A small, polar protein poses an awkward chemical problem for an antibody: its surface offers only scattered hydrophobic side chains, and each charged or polar group stripped of water needs a new partner. The target here was a helix-turn-helix protein from Microbacteriaceae, possibly a single domain of it, and the binder was an antibody Fv. All structures were predicted, and all binding outcomes were computed from their interfaces rather than measured.

Target: MRSSPIRDAATLGLVLRHARIQRGLTQTDLAEILDVHQSYIAGMEAGKSVKAVERLLEMARETGVTIIAEVDDDPVSGPRGNR

Starting Fv: VH: QVQLVQSGAEVKKPGASVKVSCKASGYSFNIPLRNWVRQAPGQGLEWIGWIAEIKGKVKYNEKFKGRVTMTRDTSISTAYMELSRLRSDDTAVYYCATRGQYDGSMHHYWGQGTLVTVSS VL: DIQMTQSPSSLSASVGDRVTITCKASQNVGNELAWFQQKPGKAPKALIYSGSSLVSGVPSRFSGSGSGTDFTLTISSLQPEDFATYYCQQLESATNTFGQGTKLEIK

The two are predicted to dock like this:
């Protein structure tokens, strides 16, 4: 597990990019899964988020709320076989 | 380590269907796509499609649209590829594959392959 | 669909040679290109991802370069175990496509 404090849209974008790459997804793969254009994925990863997300992150900063992203970065972390 | 174990070889007549399974062991719940690729005797690799493990969304190579169906059962970490209306040029080894990162490095996992022979 | 064209279709080389294999995409694929090695009777093995990043455990004599439409796999000093067929695969479009393969024979 990797944890990242999310203070702004740029950091959120970077975390999402790393998580996507970690799972072996291209931007096109993810866009297809989510039924969006690839440019939407690229924009979000570059820190171009909607105003609601930006305001939420700003509110968290001003009130001392820490938003933490936890990314499962170990796809082979369990014992052999199904649990 | 992650292993992809496929079902055994099959012999089919033209017009029949085949369903190949691909079970992931180790830990595969974080790997979002299962790809299917085939290789006819003496030929190159041909991508058939993928299924997204979490949502079940599929994407097929247009060549196979209408004849291929991909499904999965997440409770047993198994993906399936069914090819219908088989013809002799569908004779190939069928592979499942996936990719993902661990310990900072990208890894690719391939099943052992399933030979499907279509003959009269 | 994005077509991938490999060159050459086959080649022969000696142990110790520097070998290059090229892959040309019909459309810009950015850096979303992988290289695979396949030996007879075996599943393909990944060598390079994202155009130039080496897969863990792959010998450093393998390297990838290029972006956009033109990509190169290089083996800097060919070893006997490198006899195989090599494939590129583009991952930029939703319909991933492979090159037709390059058979490398060692003299």

Heavy- and light-chain residues carry the prefixes H: and L:, and target residues carry none. Numbering runs sequentially along each chain, not by an antibody scheme. Each variant was built on the best design so far, the parent.

The first replacement was H:Leu33 to His, in CDR-H1. The starting Fv had no reliable placement on the target, so none of its residues had assignable contacts. Relative to this parent, predicted affinity was lowered. The variant could not be placed reliably either, leaving no structural explanation.

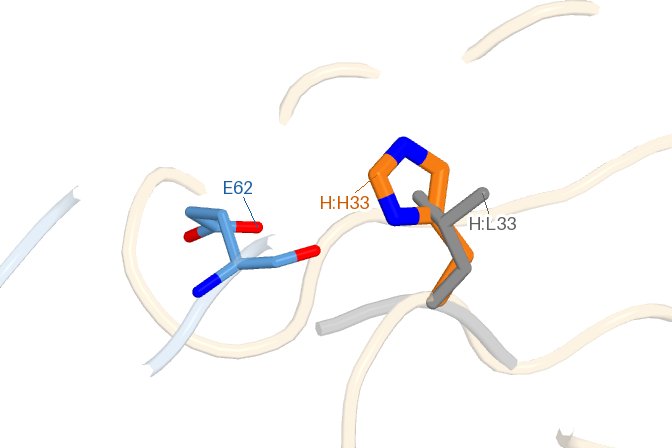
H:Leu33 to His near Glu62, with the old binder laid onto the new pose, the old side chain gray, the new one orange and target residues blue. Here and below, any dashes link polar atoms that lie close in one sampled model; a bond that most other predictions lack is treated as absent in the text.

As for H:Asn30 to Ser, which shortened a polar CDR-H1 side chain with no known partner, the binder ended up with about the same predicted binding. The serine found no consistent contact, and the parent was kept.

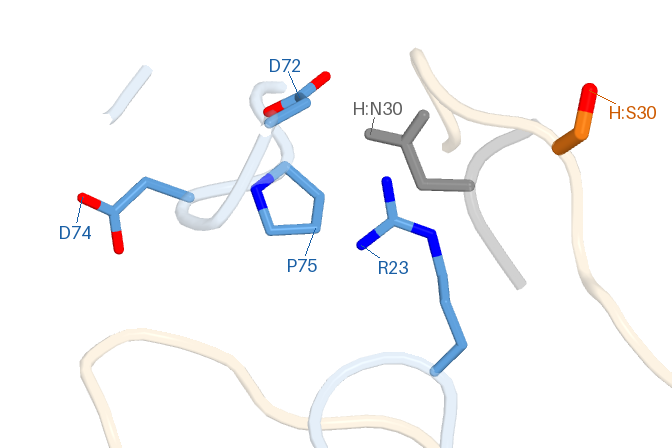
H:Asn30 to Ser, with Arg23, Asp72, Asp74 and Pro75.

H:Tyr102 to Trp enlarged an aromatic residue in CDR-H3, also without an established contact. This variant was no different from the parent in predicted binding. Its placement remained uncertain, and it was set aside.

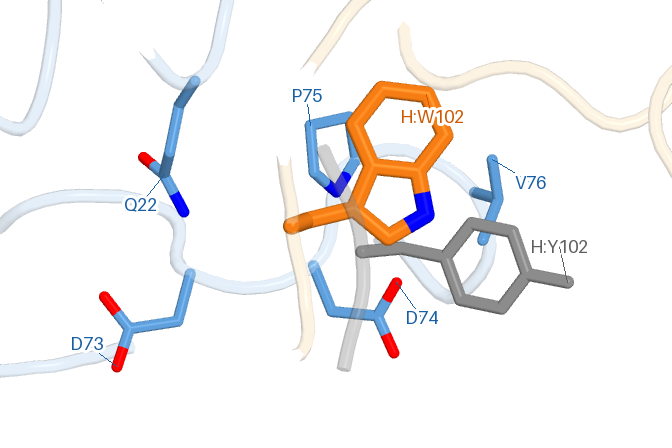
H:Tyr102 to Trp, with Gln22 and Asp73 through Val76.

H:Ala52 to Val and H:Gln101 to Leu added hydrophobic character to CDR-H2 and CDR-H3 of the still unplaced parent. If tested, the pair would be expected to come out behind. No dependable binding mode emerged, and the loss could not be assigned to either replacement.

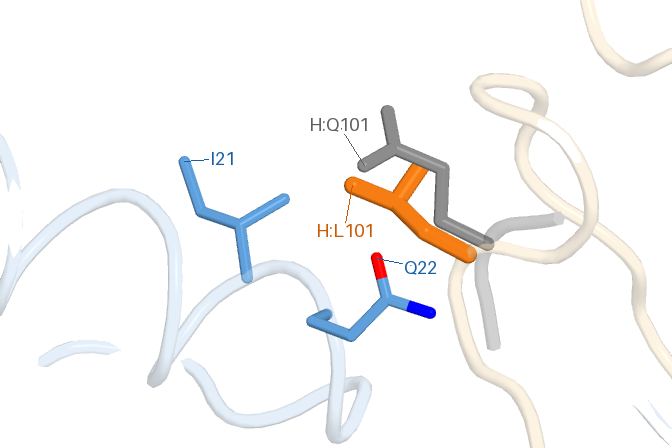
H:Gln101 to Leu, with Ile21 and Gln22.

The binder was next changed by H:Phe29 to Leu and H:Trp50 to Met, removing aromatic rings whose partners were unknown. What followed for predicted binding was impairment. With the complex still ill defined, the cause stayed open.

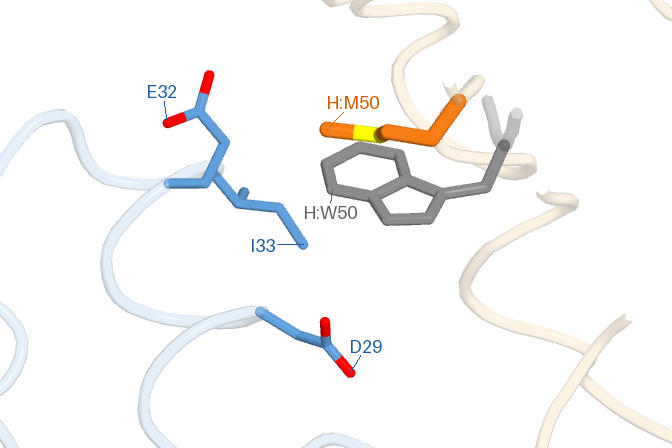
H:Trp50 to Met, with Asp29, Glu32 and Ile33.

H:Gly26 to Leu put a side chain on a CDR-H1 position with no assignable contact. In summary, the predicted change was neutral. The leucine did not engage the target consistently and was not kept.

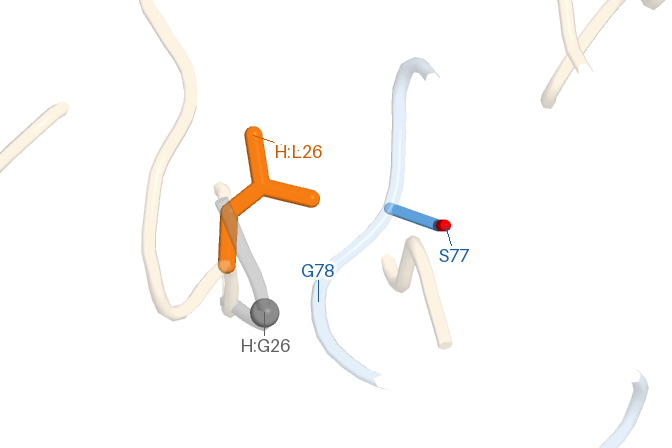
H:Gly26 to Leu near Ser77 and Gly78, with the old binder laid onto the new pose.

H:Tyr27 to Ser and H:Tyr109 to Leu removed two tyrosines, neither with a defined partner. Computed affinity was neither raised nor lowered. H:Ser27 only grazed Val76 and Arg83, and H:Leu109 held no lasting contact. The starting Fv remained the parent.

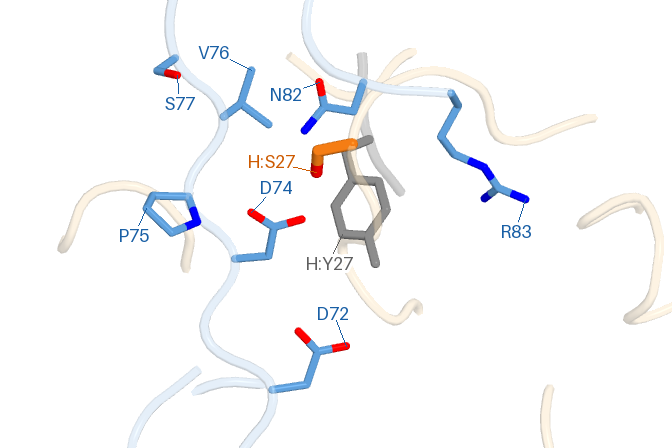
H:Tyr27 to Ser, with target residues including Val76 and Arg83.

With H:Tyr102 to Arg, which exchanged the unplaced CDR-H3 ring for a long, positively charged side chain, the binder ended up binding better in the prediction. It now had a definable position on the target, with H:Arg102 resting against Val76. Since tryptophan had not helped, the charge may have suited the neighboring acidic run, Asp72 to Asp74, although no salt bridge appeared. This variant became the parent.

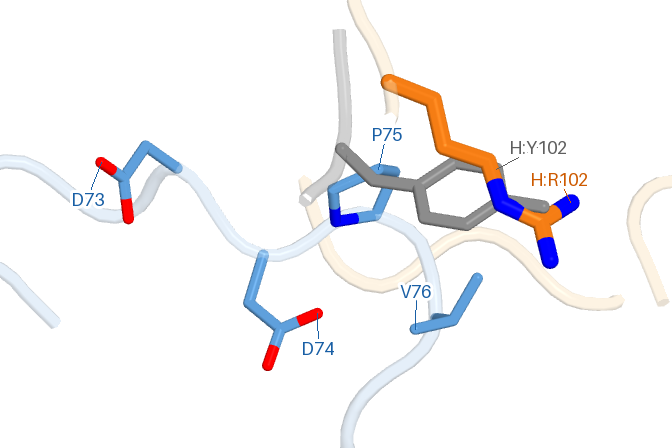
H:Tyr102 to Arg, with Asp73, Asp74, Pro75 and Val76.

L:Glu92 to Thr altered a CDR-L3 residue whose backbone hydrogen-bonded to Thr28. The variant was predicted to be a weaker binder than the parent. The threonine only brushed Thr28, and L:Ala94 lost its contact with Glu32. H:Leu33 gained contact with Ile33 and H:Arg99 with Gly24, but H:Asp103 came close to the like-charged Asp74. A side chain branched next to the backbone may have disturbed the loop's fit.

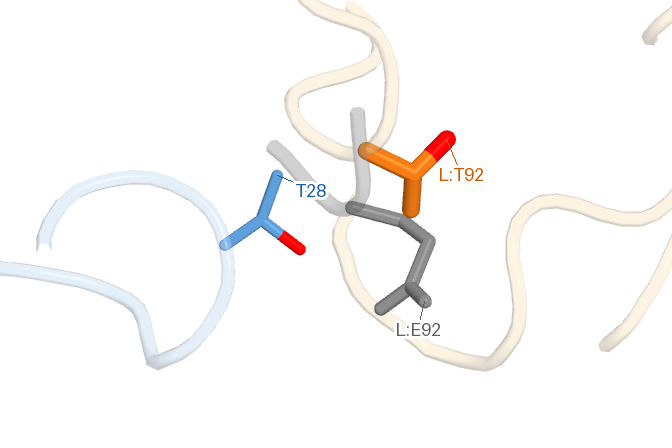
L:Glu92 to Thr, with Thr28.

H:Gly100 to Asn was combined with L:Glu92 to Arg. The glycine had lain lightly against Gln22, Arg23 and Gly24, while the glutamate made the backbone bond to Thr28. If tested, this variant would be expected to fall far behind the parent. The defined binding mode was lost altogether. Crowding at H:100 or charge reversal at L:92 could have been responsible, but neither was tried alone.

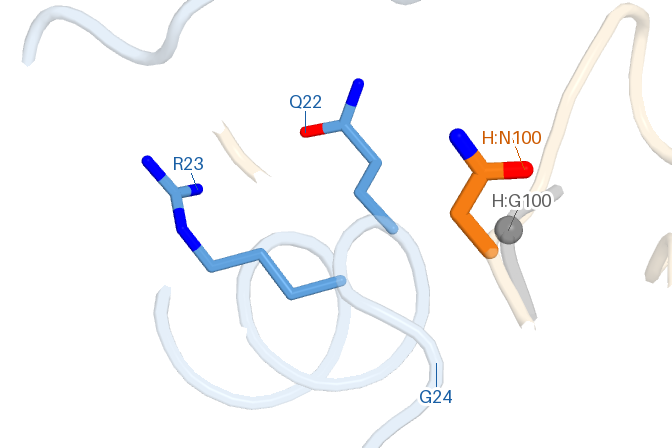
H:Gly100 to Asn, with Gln22, Arg23 and Gly24.

L:Leu91 to Ala trimmed a residue in marginal contact with Thr26. What followed was a predicted impairment. The alanine still skimmed Thr26, and new contacts joined H:Arg99 to Gly24, H:Gln101 to Ile21 and L:Glu32 to Thr26, but H:Met106 came away from Ile21. The leucine may have mattered mainly as a support for the neighboring CDR-H3.

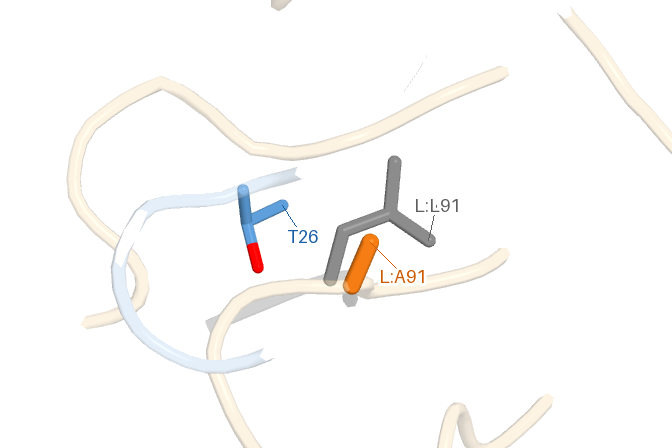
L:Leu91 to Ala, with Thr26.

H:Arg102 to Met took the charge from the side chain lying against Val76 while keeping it long and flexible. The prediction amounted to a setback. Methionine only grazed Asp74 and Pro75. H:Met106 again left Ile21, although H:Arg99 reached Gly24 and L:Glu32 reached Thr26. Taken with tyrosine and tryptophan, this suggested that the position benefited from positive charge more than from hydrophobic bulk.

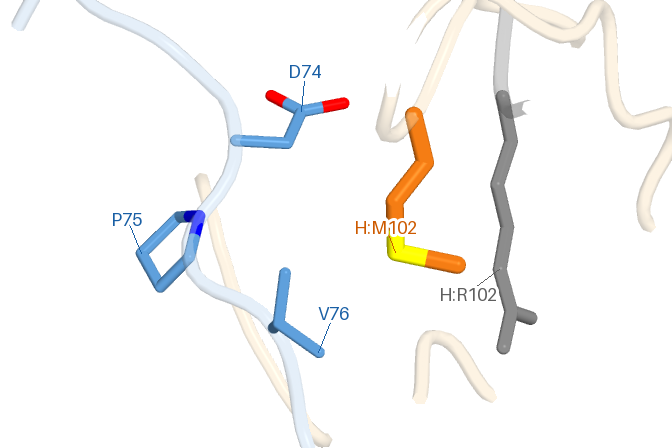
H:Arg102 to Met, with Asp74, Pro75 and Val76.

H:Gln101 to Glu changed a residue that lay against Gln22 and shared a backbone-to-backbone hydrogen bond with it. Relative to the parent, predicted affinity was lowered. Both interactions survived, so the contacts did not explain the loss. Partly burying a carboxylate without a positive partner may have been costly.

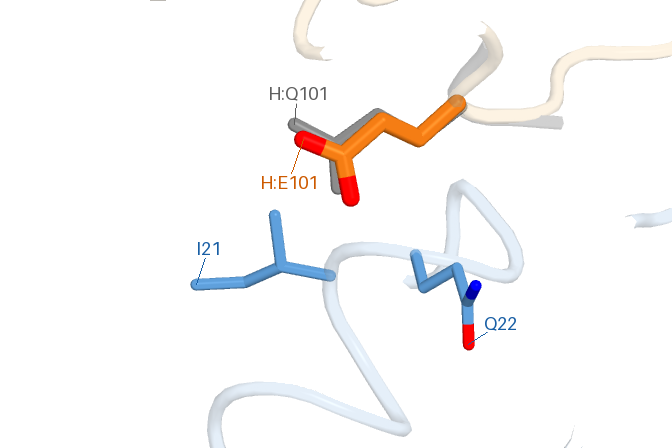
H:Gln101 to Glu, with Ile21 and Gln22.

H:Phe29 to Ser and H:Pro32 to Gly were made together in CDR-H1. The phenylalanine had leaned on Arg23 and Pro75, and the proline on Arg23 and Leu25. The binder ended up with better predicted binding. The backbone of H:Ser29 now hydrogen-bonded to Arg23, H:Gly32 paired backbone to backbone with that same residue, and H:Gln101 gained contact with Ile21. A slimmer, more flexible loop probably brought its main chain closer, and glycine, unlike proline, has an amide hydrogen to offer. The two contributions could not be separated, and both replacements were carried forward.

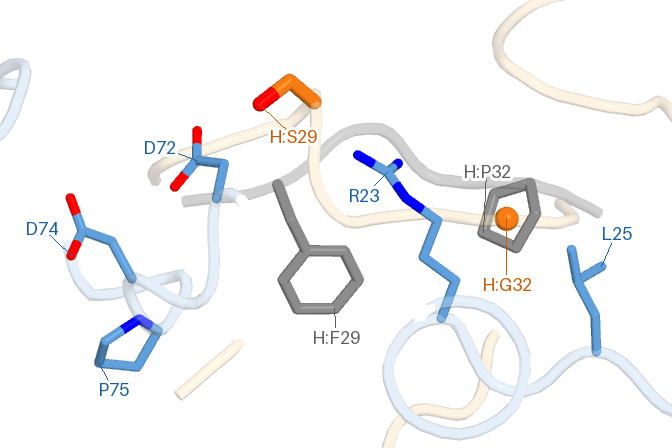
H:Phe29 to Ser and H:Pro32 to Gly, with Arg23, Leu25 and Pro75 among the target residues.

H:Gly100 to Ala and L:Glu92 to Met revisited the glycine that skimmed Gln22 and Gly24 and the glutamate bonded to Thr28. The variant was no different from the parent in computed binding, and was not adopted. Alanine kept the same light contacts and methionine kept the backbone hydrogen bond, which suggested that this bond did not require an acidic side chain.

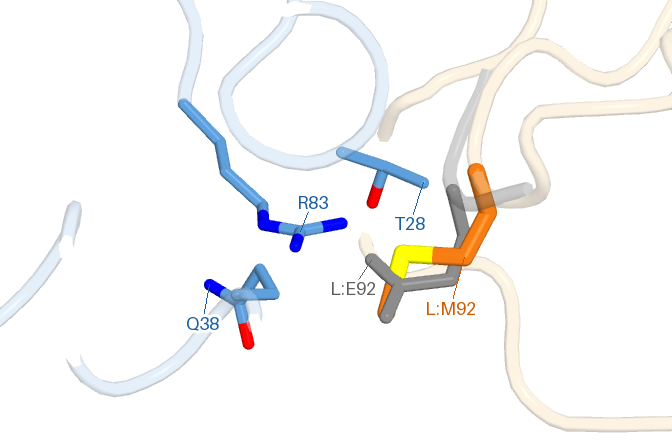
L:Glu92 to Met, with Thr28, Gln38 and Arg83.

H:Leu33 to Tyr was paired with H:Lys57 to Val. The leucine had fitted against Leu25 and Asp29, and the lysine had hydrogen-bonded to the backbone of Glu32. If tested, the pair would be expected to finish far behind the parent. The variant could no longer be placed reliably. Valine cannot make the lysine's bond, and a ring may fit poorly at H:33, where histidine had also fared worse, but the blame could not be divided.

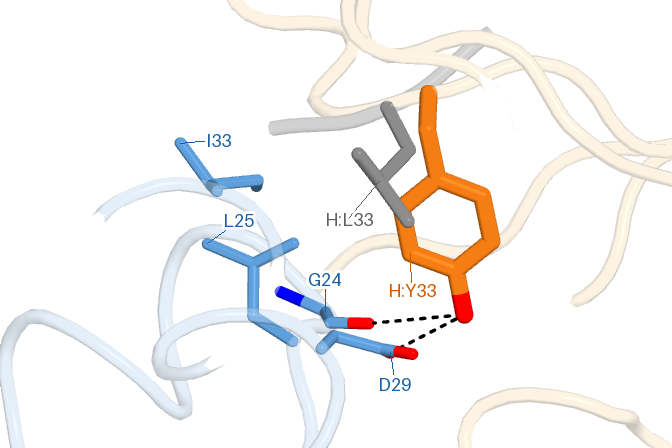
H:Leu33 to Tyr, with Gly24, Leu25, Asp29 and Ile33.

The binder was then changed by L:Asn96 to His, at a CDR-L3 position with no persistent target contact. What followed for predicted binding was enhancement. The histidine hydrogen-bonded to Asp29 and the Fv shifted on the target, giving H:Ser29 a hydrogen bond to Asp72 while H:Arg99 lost its salt bridge with Asp29. The imidazole probably reached a carboxylate that asparagine could not, though the repositioning may also have contributed. This variant became the parent.

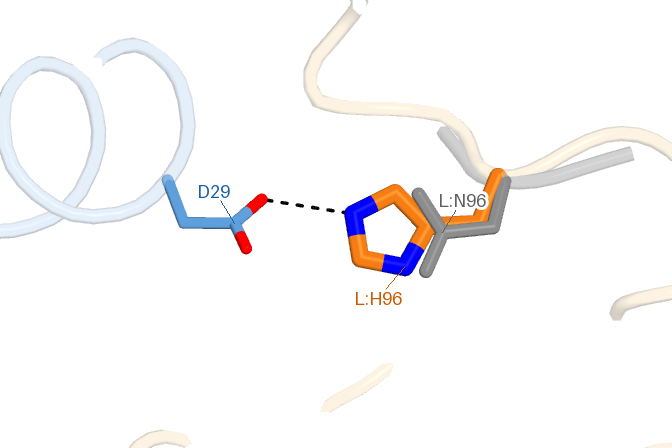
L:Asn96 to His, with Asp29.

H:Tyr27 to Glu placed a negative charge at a CDR-H1 position that had no regular partner. In summary, the predicted effect was neutral. The glutamate just brushed Asp74, probably too peripherally to matter, and the parent was retained.

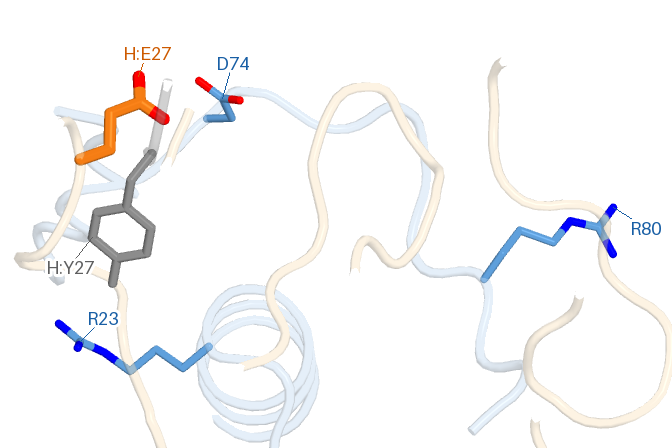
H:Tyr27 to Glu, with Arg23, Asp74 and Arg80.

The best design overall combined H:Tyr102 to Arg, H:Phe29 to Ser, H:Pro32 to Gly and L:Asn96 to His. It was predicted to bind far better than the starting Fv, with moderate confidence in the modelled interface.

Final Fv: VH: QVQLVQSGAEVKKPGASVKVSCKASGYSSNIGLRNWVRQAPGQGLEWIGWIAEIKGKVKYNEKFKGRVTMTRDTSISTAYMELSRLRSDDTAVYYCATRGQRDGSMHHYWGQGTLVTVSS VL: DIQMTQSPSSLSASVGDRVTITCKASQNVGNELAWFQQKPGKAPKALIYSGSSLVSGVPSRFSGSGSGTDFTLTISSLQPEDFATYYCQQLESATHTFGQGTKLEIK

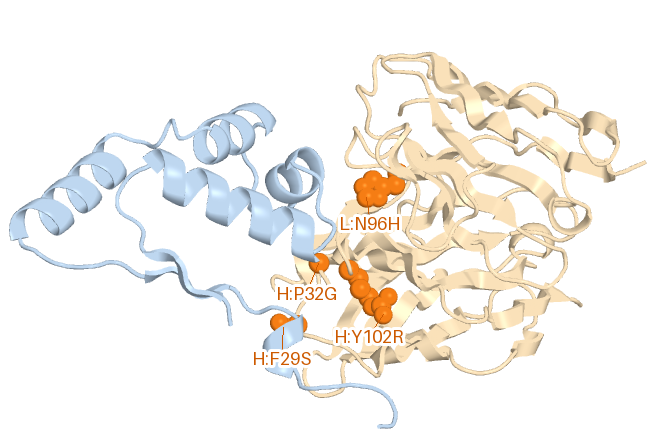
The whole final complex, with the target pale blue, the binder pale orange and side chains that differ from the start as orange spheres.

The predictions favored a binder that followed the target from Ile21 to Ile33, mixing backbone hydrogen bonds with modest hydrophobic contact. Arg23 was held by the main chain of H:Ser29, H:Ile31 and H:Gly32, favoring small residues at H:29 and H:32, and the serine also reached Asp72. Neutral H:Gln101 paired with Gln22 and covered Ile21 together with H:Met106, while H:Arg99 lay against Gly24. Aliphatic H:Leu33 met Leu25 and Asp29, and Asp29 took a hydrogen bond from L:His96. Thr28 engaged the backbone at L:92, where glutamate or methionine served.

Around Glu32 and Ile33, the model placed the nonpolar surfaces of H:Trp50, H:Ala52, L:Ala94 and the H:Lys55 side chain, with H:Lys57 bonded to the Glu32 backbone and H:Lys59 salt-bridged to its carboxylate. Arginine was preferred at H:102, although it was not among the final contacts.

The predictions disfavored histidine at H:33, an acid at H:101, methionine in place of H:Arg102, alanine at L:91 and threonine at L:92. The largest predicted losses came from two pairs, H:Asn100 with L:Arg92 and H:Tyr33 with H:Val57. Replacements at H:26, H:27 and H:30 offered no predicted gain.